Substitutions in a minibinder against ribosomal protein L15

The target is bacterial 50S ribosomal protein L15, a component of the large ribosomal subunit. The sequence used here may cover only one domain.

Target sequence: MPLHRRLPKRGFTNIFKKYYEIVNVEQLSRCAGIDPVTPEVMKDKGLIKKVGAVKILGVGELKESLSVHAHKFSKSAQAKIEKSGGKAVNL

Starting minibinder, 93 residues: HHEVIYVPSLDSLEEVVRRKFKEAARREDYVRLDFIVPLEDGSILKMVVIRRKGEPIVLEAYVNGRLFIRAEFPSENSLYAGVRDLVEWIKEQ

The site centres on a target strand that includes Tyr20, Ile22 and Asn24. Around it lie the helical residues Ile15 and Phe16, the strand residues Lys55 and Leu57, and several loops. The starting binder pairs its fifth strand with the central target strand and rests its second helix alongside.

All structures and outcomes here are computed rather than measured, and each change in binding reflects how a structure prediction model rates that variant's interface. Every substitution is in the binder, and each variant is built on and compared with the incumbent, the best design so far.

1. What does p.Leu67Phe do in the fifth strand? Prediction: The variant scores below the starting design. Leu67 lies against target Tyr19, whereas with phenylalanine the model cannot place the binder reliably. An aromatic ring can stack on a tyrosine, but this larger, flatter side chain may fit the available space poorly.

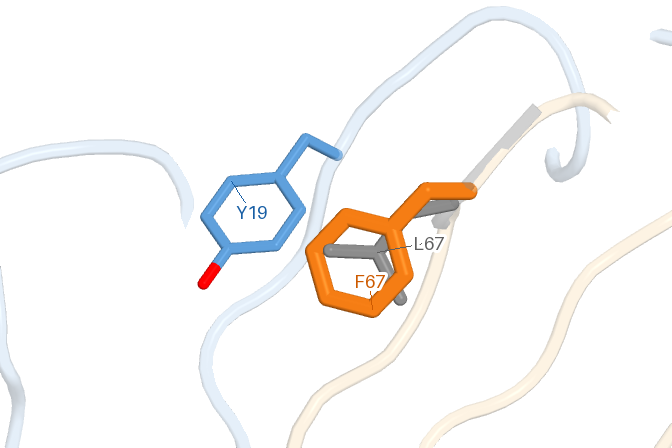
The substitution p.Leu67Phe beside target Tyr19, with the old side chain in gray, the new one in orange and the target residue in blue. Only one of the repeated predictions is pictured each time, with dashes for its possible hydrogen bonds; the description keeps to bonds found in a majority of the models.

2. How does p.Ser78Phe fare in the second helix? Prediction: It comes out far behind. Ser78 only grazes target Glu26 and Val59, and the variant has no dependable bound arrangement. A bulky ring probably needs more room than this edge of the interface offers.

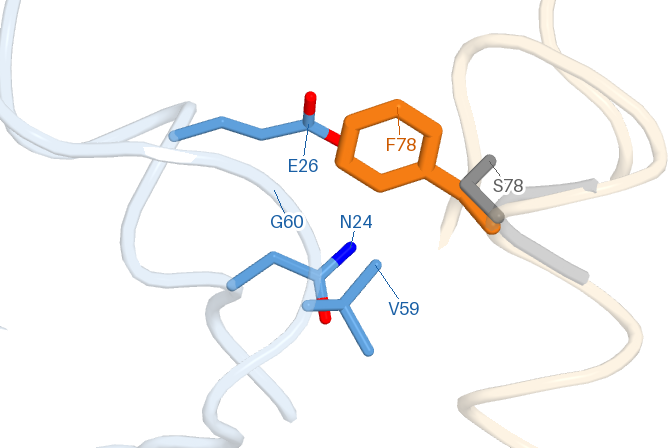
The p.Ser78Phe variant laid onto the incumbent's pose, near target Asn24, Glu26, Val59 and Gly60.

3. What follows from p.Gln93Met at the binder's C terminus? Prediction: The variant scores about level with the incumbent and is not kept. Gln93 touches target Ile15, and methionine reaches both Ile15 and Phe16. A nonpolar side chain suits those neighbours, but an added contact at a potentially mobile chain end may count for little.

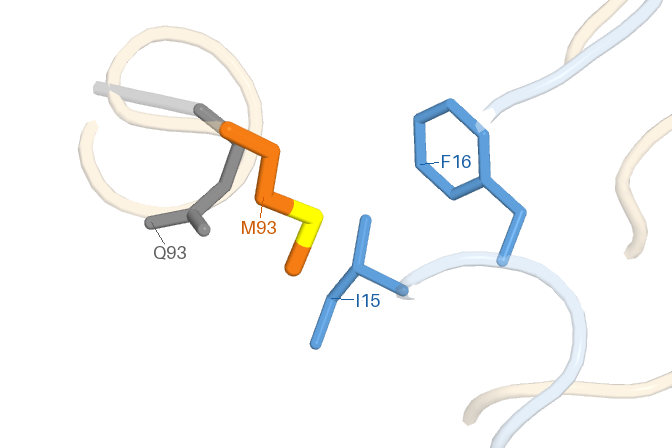
A close view of p.Gln93Met with target Ile15 and Phe16.

4. What is the effect of p.Trp89Asn in the second helix? Prediction: By the model, this variant is far less likely to bind. Trp89 rests against target Tyr20 and Lys55, while asparagine leaves the binder's placement uncertain. The short amide presumably cannot replace a broad ring that covers both an aromatic neighbour and the carbon chain of a lysine.

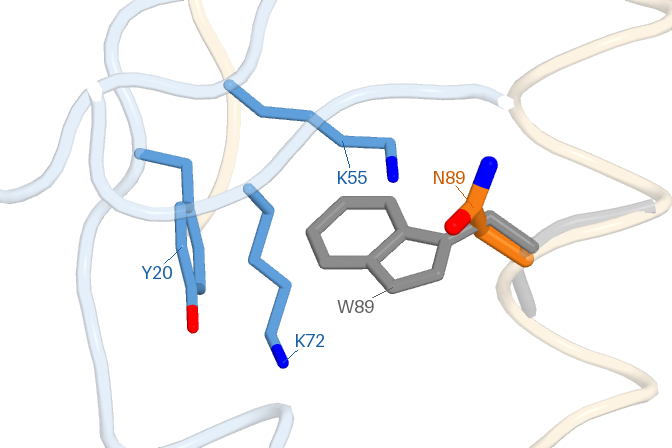
The p.Trp89Asn variant superposed on the incumbent's pose, with target Tyr20, Lys55 and Lys72.

5. How does the fifth strand respond to p.Ala71Asp? Prediction: The substitution is expected to destabilize the complex greatly. Ala71 sits against target Ile22, and with aspartate no convincing complex emerges. The likely cost is that of stripping water from a charged group and pressing it against a hydrophobic side chain.

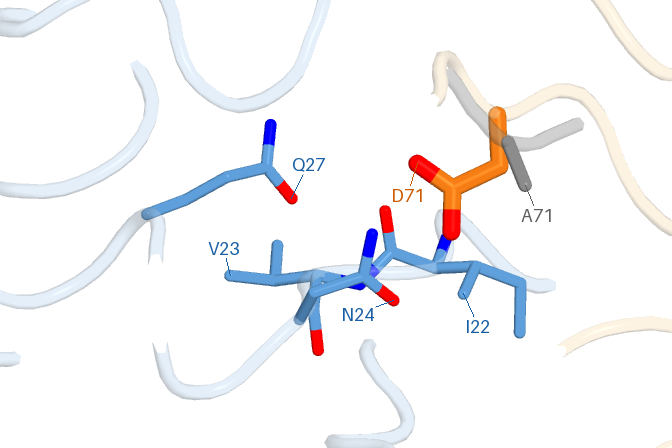
The p.Ala71Asp variant overlaid on the incumbent's pose, beside target Ile22, Val23, Asn24 and Gln27.

6. Where does p.Trp89Glu, in the second helix, rank? Prediction: It scores below the incumbent. The tryptophan's packing against target Tyr20 and Lys55 gives way to an uncertain binding arrangement. Glutamate could in principle pair with the lysine, but that possibility does not appear to compensate for losing the ring.

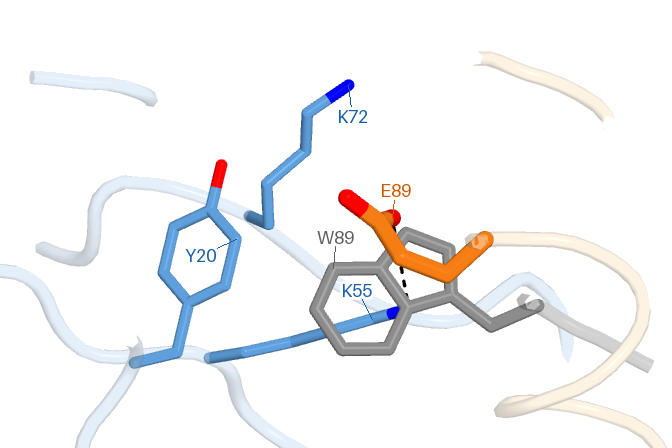
Target Tyr20, Lys55 and Lys72 around p.Trp89Glu.

7. What happens with p.Asp85Glu in the second helix? Prediction: The variant comes out far ahead and becomes the incumbent. Asp85 contacts target Leu57. Glu85 keeps that contact, lies against target Gly58, and forms hydrogen bonds to the Gly58 backbone and to target Ser74 and Ser76. The charge is unchanged, so the gain probably comes from reach: an extra methylene group carries the carboxylate to donors that aspartate falls short of.

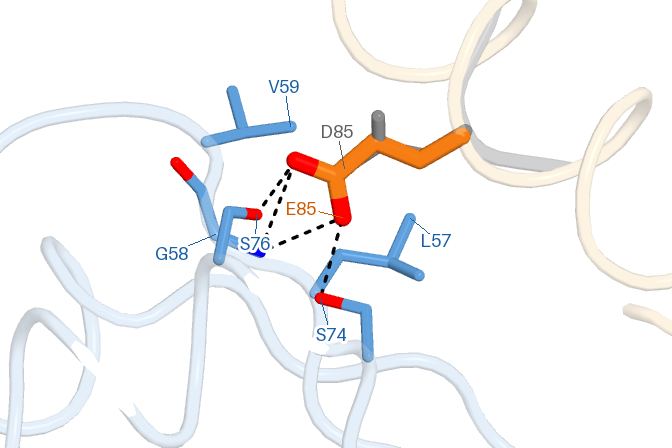
The substitution p.Asp85Glu among target Leu57, Gly58, Val59, Ser74 and Ser76.

8. With Glu85 in place, how does p.Leu67Val fare in the fifth strand? Prediction: It is about as likely to bind as the incumbent, by the model, and Leu67 stays. Valine meets target Tyr19 as leucine does. Elsewhere, binder Glu72 gains a salt bridge to target Lys49, while binder Ile90 loses touch with target Phe16. These shifts may offset each other, or both may be minor.

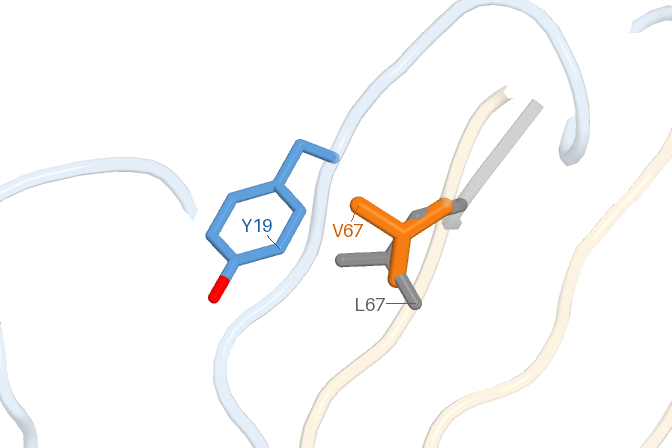
A close view of p.Leu67Val and target Tyr19.

9. What does p.Leu67Pro do at the same position? Prediction: The variant scores above the incumbent, so Pro67 is carried forward with Glu85. Proline keeps the contact with target Tyr19, while binder Arg70 loses its own contact with that residue. The contacts do not explain the gain. Proline often disrupts strands, but here its ring may hold the backbone in a shape that suits the site.

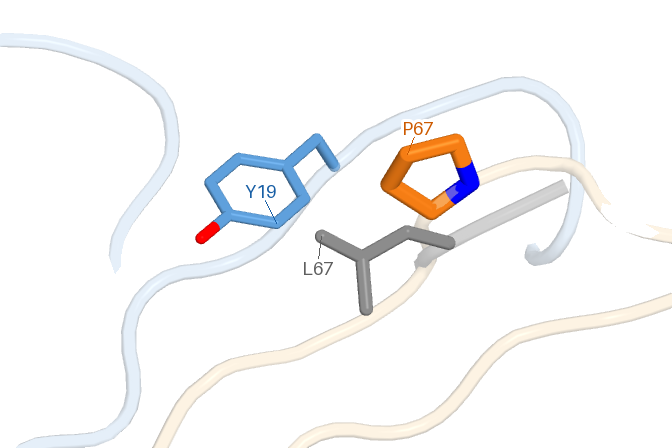
The substitution p.Leu67Pro next to target Tyr19.

10. What comes of p.Asp41Asn in a binder loop? Prediction: The ranking is essentially unchanged, and Asp41 remains. Aspartate lies against target Phe12, whereas asparagine only brushes target Phe16. Neither the negative charge nor this particular contact seems to contribute much.

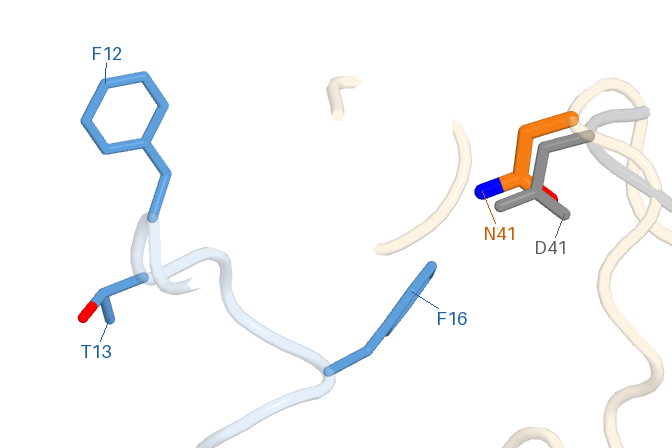
Target Phe12, Thr13 and Phe16 around p.Asp41Asn.

11. How does the second helix respond to p.Leu86Phe? Prediction: The variant falls far behind the incumbent. Both side chains contact target Ile22 and Leu57, but with phenylalanine, binder Glu85 no longer rests against target Gly58. The larger ring may nudge the helix out of position, which suggests that shape matters here as well as hydrophobicity.

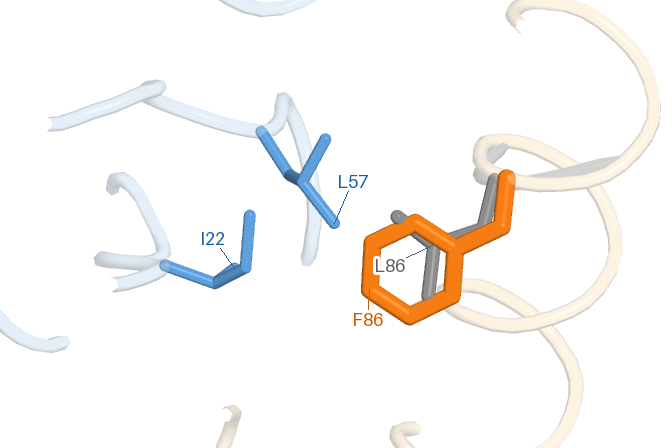
The substitution p.Leu86Phe with target Ile22 and Leu57.

12. What is the effect of p.Trp89Tyr, a turn further along the helix? Prediction: The model makes binding far less likely. In the incumbent, Trp89 spans target Ile15, Tyr20, Lys55 and Lys72, and tyrosine retains only Lys55. Taken with the asparagine and glutamate variants, this suggests that the position needs the full breadth of tryptophan's fused rings.

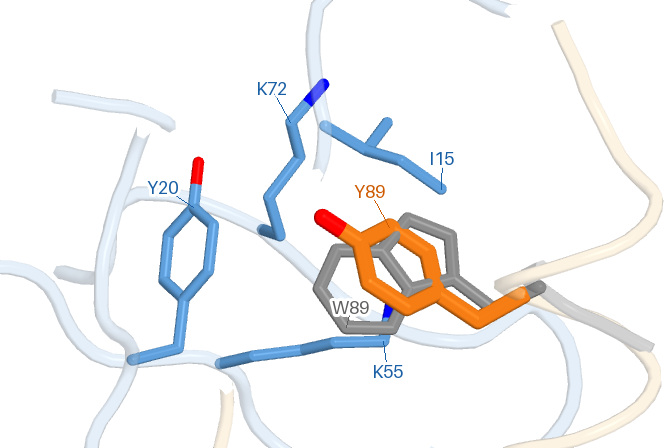
A close view of p.Trp89Tyr with target Ile15, Tyr20, Lys55 and Lys72.

13. Where does p.Pro67Trp, in the fifth strand, rank? Prediction: It comes out behind the incumbent. Tryptophan still touches target Tyr19, and binder Arg70 regains its contact there. However, binder Asp41 parts from target Phe12, and binder Phe68 from target Ile15. Added bulk, or the loss of proline's rigidity, may shift this end of the interface.

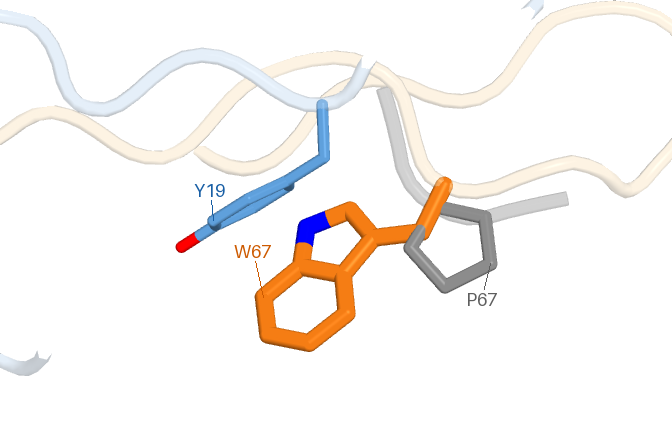
Target Tyr19 alongside p.Pro67Trp.

14. What happens with p.Ile69Tyr in the fifth strand? Prediction: A large destabilization of the complex is expected. Ile69 nestles against target Ile22, and with tyrosine the model finds no trustworthy placement. The long ring and its hydroxyl probably fit poorly into the close nonpolar packing beside the paired strands.

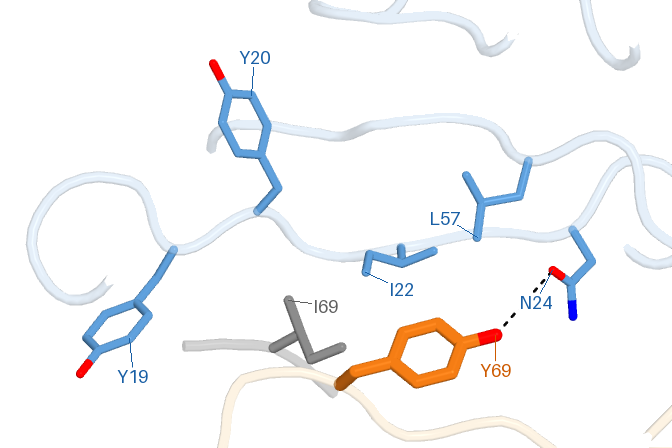
The substitution p.Ile69Tyr among target Tyr19, Tyr20, Ile22, Asn24 and Leu57.

15. How does p.Phe73Tyr fare at the end of that strand? Prediction: It scores far below the incumbent. Phe73 rests on target Asn24, while tyrosine makes only glancing contact with target Ile22 and Asn24. Binder Leu86 also loses its packing against target Ile22 and Leu57. The added hydroxyl may be hard to accommodate, loosening the neighbouring hydrophobic contacts.

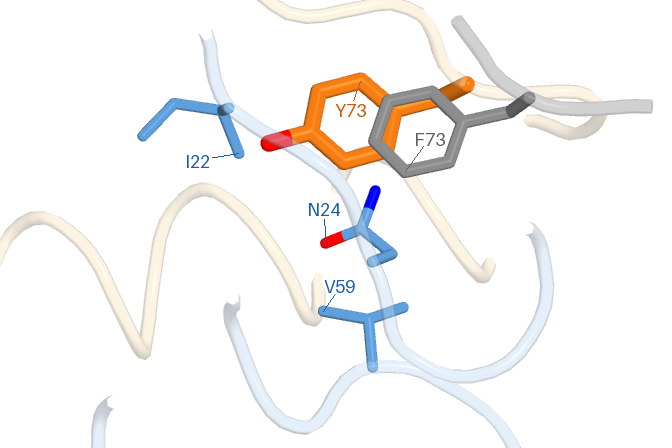
A close view of p.Phe73Tyr with target Ile22, Asn24 and Val59.

16. What does p.Leu86Arg do in the second helix? Prediction: This variant is much less likely to bind, by the model. Leu86 fits against target Ile22 and Leu57, and arginine leaves the binder without a well-defined position. A long, charged side chain is probably costly on this nonpolar patch and, like phenylalanine, may also be too large.

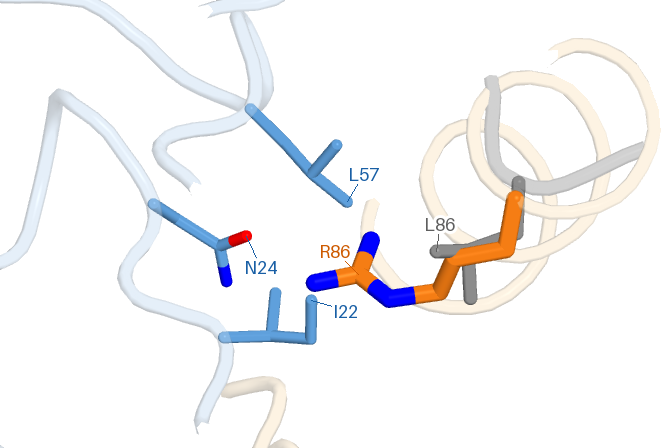
The p.Leu86Arg variant laid onto the incumbent's pose, with target Ile22, Asn24 and Leu57.

17. What follows from p.Ile69Thr in the fifth strand? Prediction: The variant comes out far behind. Threonine makes a hydrogen bond to the backbone of target Tyr20 but gives up isoleucine's packing against target Ile22. The polar bond apparently cannot repay that loss. Together with the tyrosine variant, this points to a need for a medium-sized nonpolar side chain.

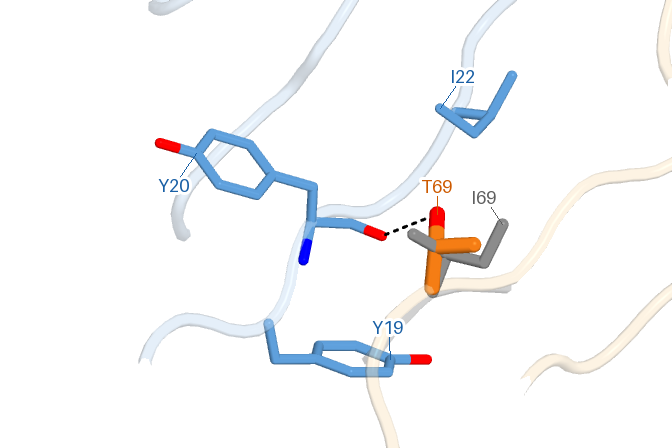
Target Tyr19, Tyr20 and Ile22 around p.Ile69Thr.

The best design of the series carries p.Leu67Pro and p.Asp85Glu. It scores far above the starting design, and its interface is predicted with confidence.

Final sequence: HHEVIYVPSLDSLEEVVRRKFKEAARREDYVRLDFIVPLEDGSILKMVVIRRKGEPIVLEAYVNGRPFIRAEFPSENSLYAGVRELVEWIKEQ

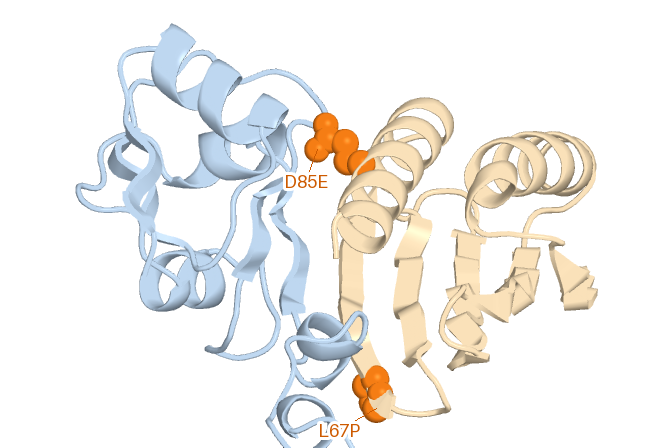
The whole final complex, with the target in pale blue, the binder in pale orange and the side chains from p.Leu67Pro and p.Asp85Glu as orange spheres.

The predictions favor a binder that pairs a strand with the target and packs closely around target Ile22. Binder Phe68, Arg70 and Glu72 supply backbone hydrogen bonds along target Tyr20, Ile22 and Asn24. Binder Ile69, Ala71 and Leu86 cover target Ile22 with small or medium aliphatic side chains, and Phe73 is preferred to tyrosine beside them. Binder Leu39, Val63, Phe68 and Ile90 gather around target Phe16, although no variant tests those positions.

On the binder's helix, the model favors glutamate at position 85, long enough to reach target Gly58, Ser74 and Ser76, and tryptophan at position 89, broad enough to span target Tyr20 and the nearby lysines. At binder position 67, facing target Tyr19, proline does best, valine matches leucine, and each aromatic residue tried falls behind its incumbent. The substitutions tried at loop positions 41 and 93 make little difference.

In the binder, the predictions argue against charge at positions 71 and 86, aromatic bulk at 69, 78 and 86, a hydroxyl at 69 or 73, and a smaller side chain at 89. They favor keeping the nonpolar centre closely fitted and placing polar groups where the target offers hydrogen-bond partners within reach.